Designing a minibinder for ribosomal protein bL25

A tyrosine stands out from the strands of this target, with hydrophobic side chains nearby and an arginine-rich helix farther across the site. The target is the large ribosomal subunit protein bL25, an L25 domain-containing protein from Actinomycetota, and the binder is a helical minibinder of 89 residues. Nothing here is measured: structures and outcomes alike are computed predictions.

Target sequence: MEERTLAAAKGRSTGSRESRRLVRAGRVPAIVYGGGEESVLLTVDSQEFERFMRTTPPGERVVSLRFDDGTAMTVTTHQVDRHPFRDYVRHVDFLRTSVS

Starting binder sequence: DEDEDEDFAVLALRIIARRIIRARSDGGASEEEIQDYARALKEILREIIQDPDLDKRERRIIKSIARELLPVLPDNPEIAEALREILSQ

A model of the two together, with the target as the first chain:
């Protein structure tokens, strides 16, 4: 069984200039919620996320988010918000799954 | 160009606020979903309150969103208090 993984970084934005820098560096802001637990704010790599979306069958996009501290979370891609005029993902909602 | 300069926390606030407002108006969301959105909103509001780098335009956007959210929030006194704190600034 092959586990799909996606590197993620916990963190927060610190102003519009930093956000623009992160977008140019290919980071996408995301949030994890669900499972009755506290939410986690994070970023993922845009190219890595797009590849995951392109290679994962529609309808079930389960992925293991792996963080710098060695922890991981199993989630599904719940909603994806794309820029209305550019070809990039602006924000991702991940939903915690209890199946791992 | 400048429309793409939003702070990540402000962007997240706009998106989650939209989800809450739609969930309340459409009536199709479960209570679990509403509570998930509320937990996400709480974390986003914490980051916004602590963010020293928000500019005047971003603060105006945050206040506008807070005004829209306050009447439609689930019963969550922590979130209501955070929104009122933002509006009092």

Every edit is made to the binder, in the best design so far, called the current lead. Edits carry forward only when they improve on it.

Trial 1. Are Asp3Asn and Asp55Thr together predicted to strengthen or weaken the complex with the target?

Result: They do neither. Both loop aspartates lack a steady partner, and their replacements only graze the target, Asn3 at its Arg90 and Thr55 at its Ser16. The starting design remains the current lead.

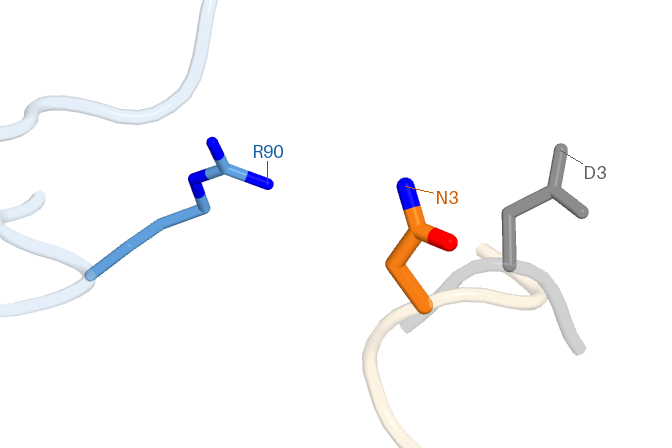
Asp3Asn is shown with target Arg90, with the old side chain in gray, the new one in orange and the target residue in blue. Each close-up shows one of several predicted models, with close polar atoms joined by dashes; the text goes by what most predictions agree on, which may be fewer bonds.

Trial 2. Does the variant with Phe8Asn and Ile44Met retain, exceed or fall short of the current lead's predicted binding?

Result: It falls far short. In the current lead, Phe8 on helix 1 lies against target Ser19, Leu22, Val23, Pro29 and Thr43, while Ile44 on helix 2 meets target Ile31 and Leu41. The variant cannot be placed reliably on the target. A small polar asparagine probably suits the largely hydrophobic patch poorly, but the methionine may share the blame.

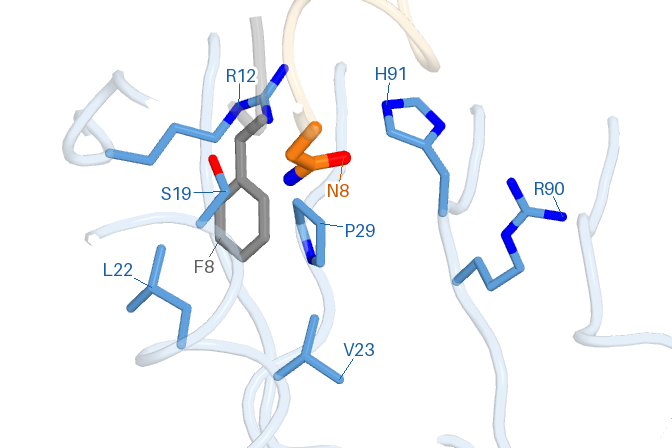
Phe8Asn is shown with target residues including Ser19, Leu22, Val23 and Pro29.

Trial 3. Would you expect Glu6Phe and Glu58Gln to loosen the binder's hold?

Result: No, the predicted hold is about the same. Loop position 6 keeps its backbone hydrogen bond to target Ser19, and the new ring leans on target Arg20 as binder Asp5 loses that packing. On helix 3, Gln58 turns a glancing contact with target Ser16 into a hydrogen bond, without evident benefit.

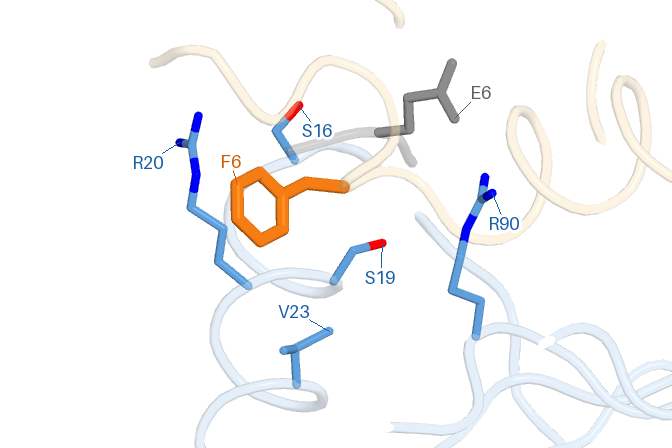
Glu6Phe is shown with target residues including Ser16, Ser19 and Arg20.

Trial 4. Do Arg18Ala and Glu43Asp strengthen the binder's modelled hold on the target?

Result: Yes, predicted binding strengthens, and both edits carry forward. Glu43 on helix 2 touches target Leu41 but sits near the like charge of target Glu38. The shorter Asp43 instead rests against target Ser39, hydrogen bonding to its side chain and backbone. On helix 1, Ala18 gives up arginine's faint contact with target Asp81. Less repulsion and better hydrogen bonding could explain the gain, though neither edit is tested alone.

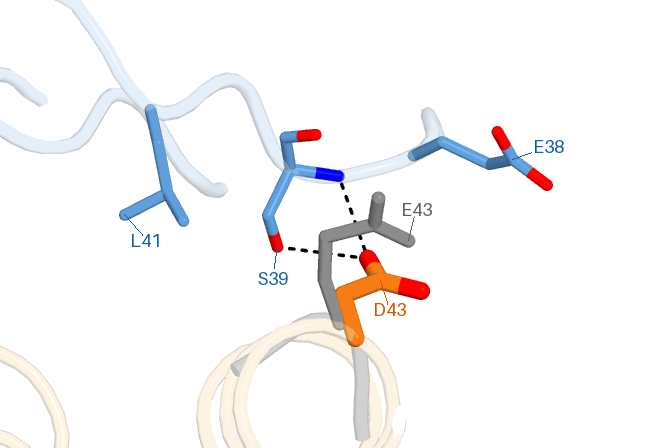
Glu43Asp is shown with target Glu38, Ser39 and Leu41.

Trial 5. Does Glu2Asp strengthen or weaken the modelled complex?

Result: It does neither. Glu2, in the binder's opening loop, only brushes target His83, and the shorter aspartate has no lasting contact. Binder Phe8 gains packing against target Arg12, but the current lead stands.

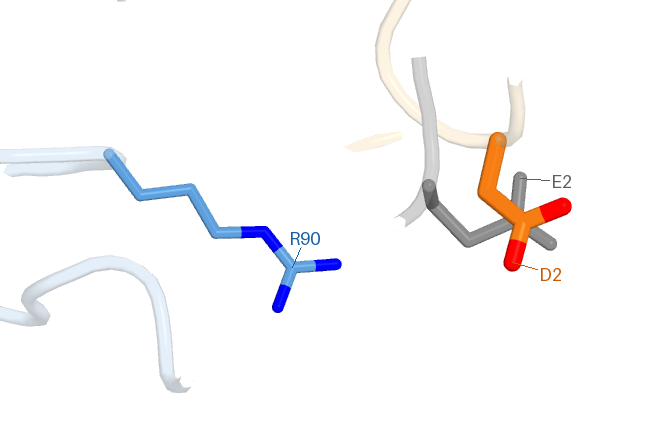
Glu2Asp is shown with target Arg90.

Trial 6. Does the Asp5Leu variant retain, exceed or fall short of the current lead's computed binding?

Result: It falls short. Loop residue Asp5 skims target Arg20 and Val23, whereas leucine settles against both. Added packing does not explain a loss. One possibility is that a negative charge suits this arginine-rich helix better than a hydrophobic group does.

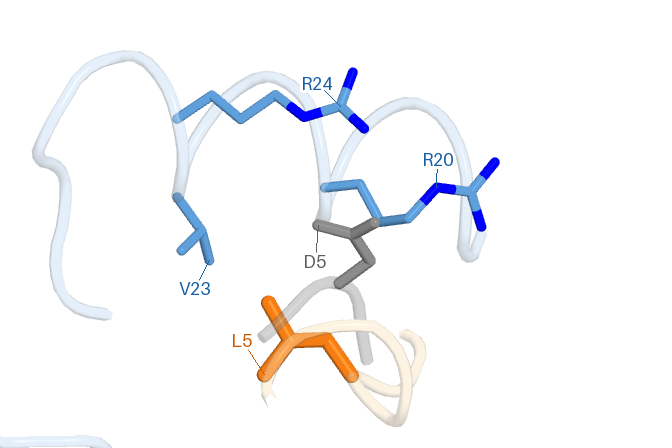
Asp5Leu is shown with target Arg20, Val23 and Arg24.

Trial 7. Would you expect Asp5Leu combined with Gly28Asn to loosen the hold?

Result: Yes, the predicted hold loosens. Leu5 again lies against target Arg20 and Val23, and loop position 28 has no steady target contact before or after. Since Asp5Leu also loses alone, it is the likely cause, and Gly28Asn does not rescue it.

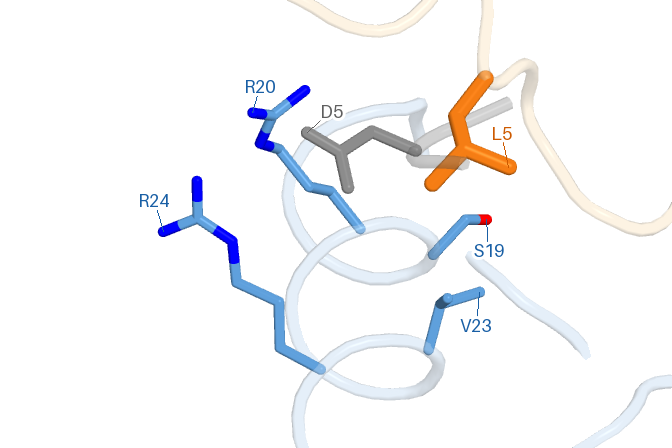
Asp5Leu is shown with target Ser19, Arg20, Val23 and Arg24.

Trial 8. Are Ala40Gly and Glu58Ala predicted to strengthen how the binder holds the target?

Result: No, predicted binding gets much weaker. Ala40 on helix 2 sits against target Tyr33, the tyrosine on the strands, while Glu58 has no settled partner in the current lead. The variant yields no trustworthy bound structure. Glycine removes the methyl group at the ring and tends to destabilize helices, making it the likelier culprit, but the edits are not separated.

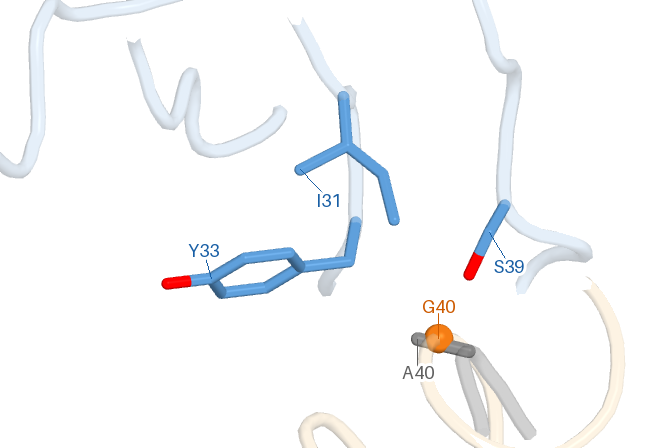
Ala40Gly is shown with target Ile31, Tyr33 and Ser39.

Trial 9. Do Glu2Asp and Phe8Leu strengthen or weaken the predicted complex?

Result: They strengthen it, and both carry forward. Phe8 contacts target Ser19, Pro29 and Thr43. Leu8 keeps these, adds target Gly11, Arg12 and Leu42, and makes a backbone hydrogen bond to Ser19. Elsewhere, binder Leu11 reaches target Pro29, and binder Glu47 trades packing against target Leu41 for a salt bridge with target Arg12. Glu2Asp alone makes little difference in trial 5, so leucine probably earns the credit. Its branched side chain may seat better than a flat ring while staying hydrophobic.

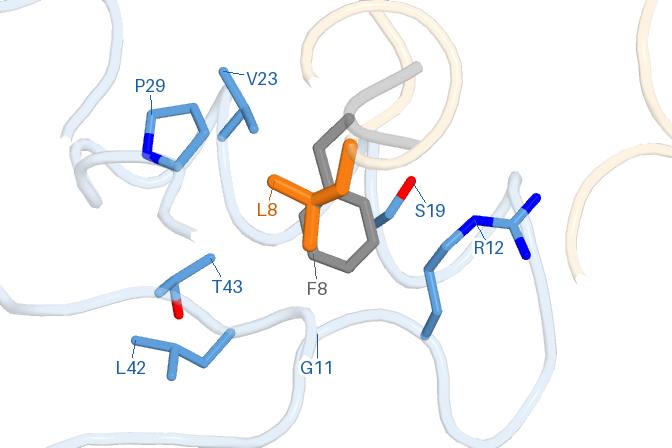
Phe8Leu is shown with target residues including Gly11, Arg12, Ser19, Pro29, Leu42 and Thr43.

Trial 10. Is the Arg19Lys variant expected to retain, exceed or fall short of the current lead's binding?

Result: It is predicted to fall short. Arg19 on helix 1 lies along target Gln79 and forms salt bridges with target Asp81 and Asp93. Lysine hydrogen bonds to Gln79 and keeps the bridge to Asp93 but loses Asp81. Arginine's broad guanidinium group seems able to span the aspartates where lysine's compact amine does not.

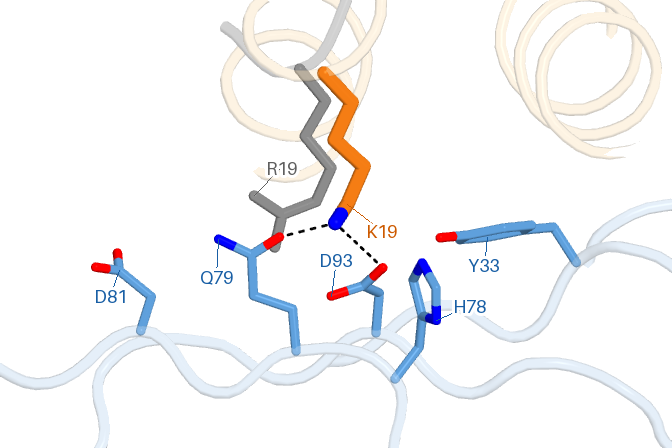
Arg19Lys is shown with target residues including Gln79, Asp81 and Asp93.

Trial 11. Would you expect Asp36Asn and Leu54Asn to loosen the binder's grip?

Result: No, the modelled grip is essentially unchanged. Position 36 on helix 2 meets target Tyr33 with or without its charge. Loop residue 54 exchanges light contact with target Ser16 and Arg20 for a hydrogen bond to target Arg12. That arginine loses its salt bridge with binder Glu47, so gains and losses may cancel.

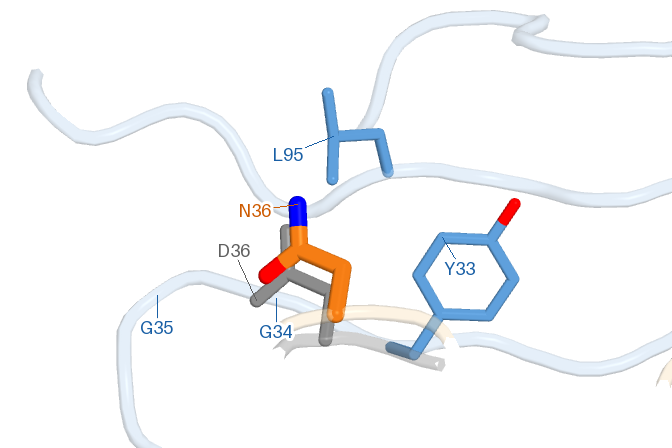
Asp36Asn is shown with target Tyr33, Gly34, Gly35 and Leu95.

Trial 12. Does Ile15Ala strengthen the binder's computed hold on the target?

Result: Yes, predicted binding strengthens, and the edit carries forward. Ile15 on helix 1 presses against target Asp81 and His91. Alanine keeps only the His91 contact, and binder Leu11 loses its own packing with that histidine. Lost contacts do not explain a gain, but the smaller side chain may relieve crowding beside Asp81, a partner of binder Arg19.

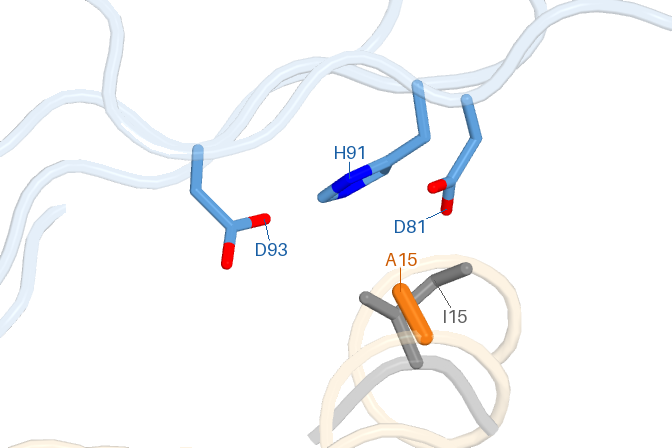
Ile15Ala is shown with target Asp81, His91 and Asp93.

Trial 13. Does Asp3Asn alone strengthen or weaken the modelled complex?

Result: It does neither. In the current lead, Asp3 now forms a salt bridge with target Arg90, and asparagine gives it up without finding another partner. A bridge from a loop near the chain's end may be too mobile to contribute much.

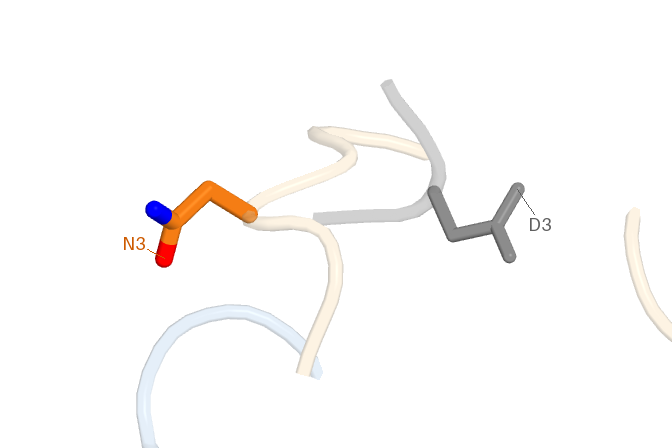
Asp3Asn is shown with the old binder laid onto the new pose and no target residue close enough to draw.

Trial 14. Does the variant with Ile44Leu and Glu58Ala retain, exceed or fall short of the current lead's predicted binding?

Result: It falls short. Leu44 keeps isoleucine's contact with target Ile31 and adds target Leu41. Glu58, however, now has a salt bridge with target Arg20, which alanine cannot make. Binder Asp7 picks up that arginine, while binder Leu8 loses touch with target Leu42. The missing glutamate, the altered shape at position 44 or both could be responsible.

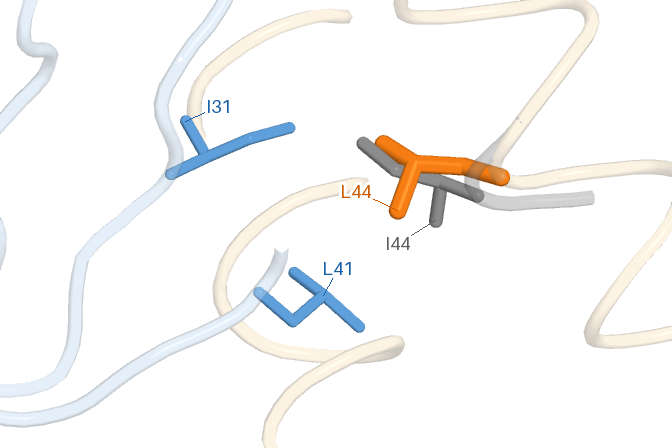
Ile44Leu is shown with target Ile31 and Leu41.

Trial 15. Would you expect Asp51Met to loosen the hold on the target?

Result: No, the predicted hold stays about level. Loop residue 51 swaps a salt bridge with target Arg12 for packing against it, and binder Glu47 loses its bridge there too. The new packing, along with a hydrogen bond from binder Glu4 to target Tyr88, may compensate.

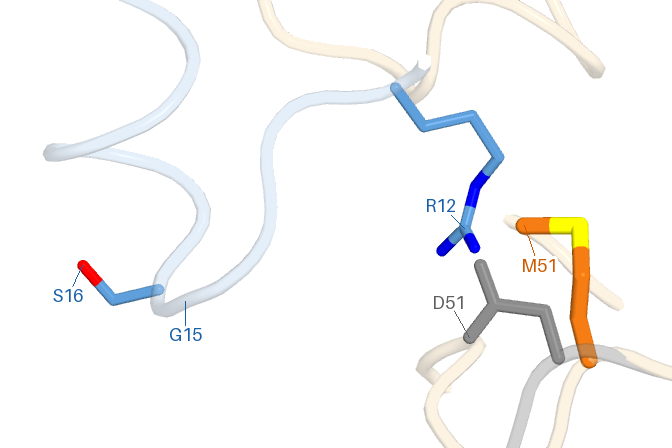
Asp51Met is shown with target Arg12, Gly15 and Ser16.

Trial 16. Are Asp1Val and Glu58Val expected to strengthen the binder's hold?

Result: No, predicted binding gets weaker. Position 1 has no stable target contact in either form, while Val58 forfeits the salt bridge with target Arg20. Together with trial 14, this suggests the bridge is useful, although neither trial isolates it. The harmless Glu58Gln of trial 3 fits, since the starting design lacks that bridge.

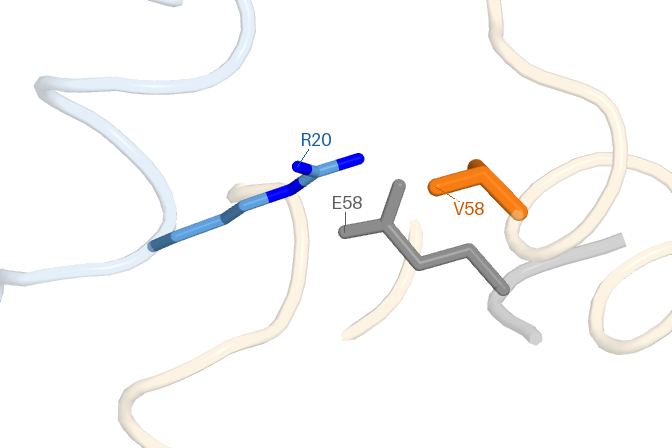
Glu58Val is shown with target Arg20.

Trial 17. Is Ser64Arg predicted to strengthen or weaken the complex?

Result: It does neither. At this position on helix 3, neither serine nor the long, charged arginine engages the target steadily, which probably explains the indifference.

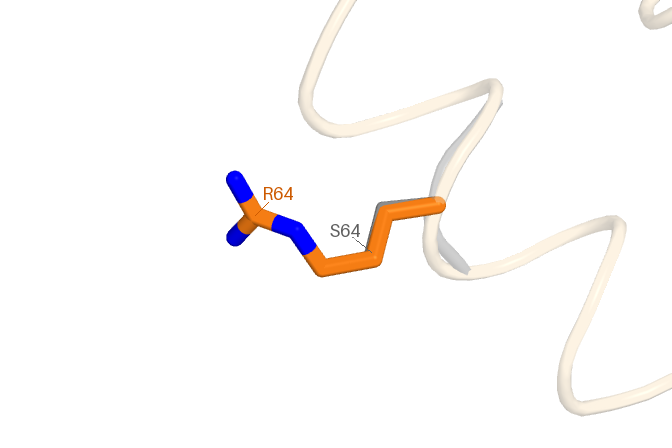
Ser64Arg is shown with no target residue near enough to draw.

The best design overall comes from trial 12 and carries Glu2Asp, Phe8Leu, Ile15Ala, Arg18Ala and Glu43Asp. It is predicted to be far better than the start, and its interface is modelled with confidence.

Final binder sequence: DDDEDEDLAVLALRAIAARIIRARSDGGASEEEIQDYARALKDILREIIQDPDLDKRERRIIKSIARELLPVLPDNPEIAEALREILSQ

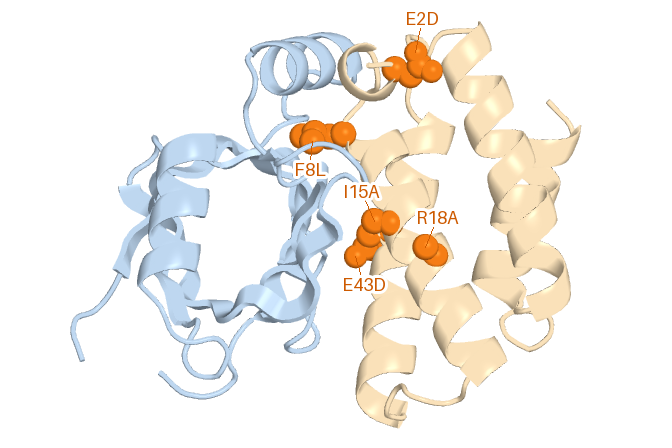
The whole final complex is shown with the target in pale blue, the binder in pale orange and the side chains that differ from the start as orange spheres.

The predictions favor an interface carried by the binder's first two helices. On helix 1, they prefer leucine at position 8 for the patch around target Pro29, a small alanine at 15 against target His91, and arginine at 19 to span target Asp81 and Asp93. On helix 2, where the evidence comes from paired edits, they favor Ala40 against target Tyr33, Asp43 hydrogen bonding to target Ser39, and Ile44 against target Ile31. Acidic side chains at binder positions 5 and 58 appear to suit the target's arginine-rich helix, whereas the salt bridges from positions 3 and 51 can each be given up.

The predictions argue against leucine at 5, a bulky isoleucine at 15 and lysine at 19. With less certainty about the cause, they also warn against asparagine at 8, glycine at 40, replacing Ile44, and a nonpolar side chain at 58.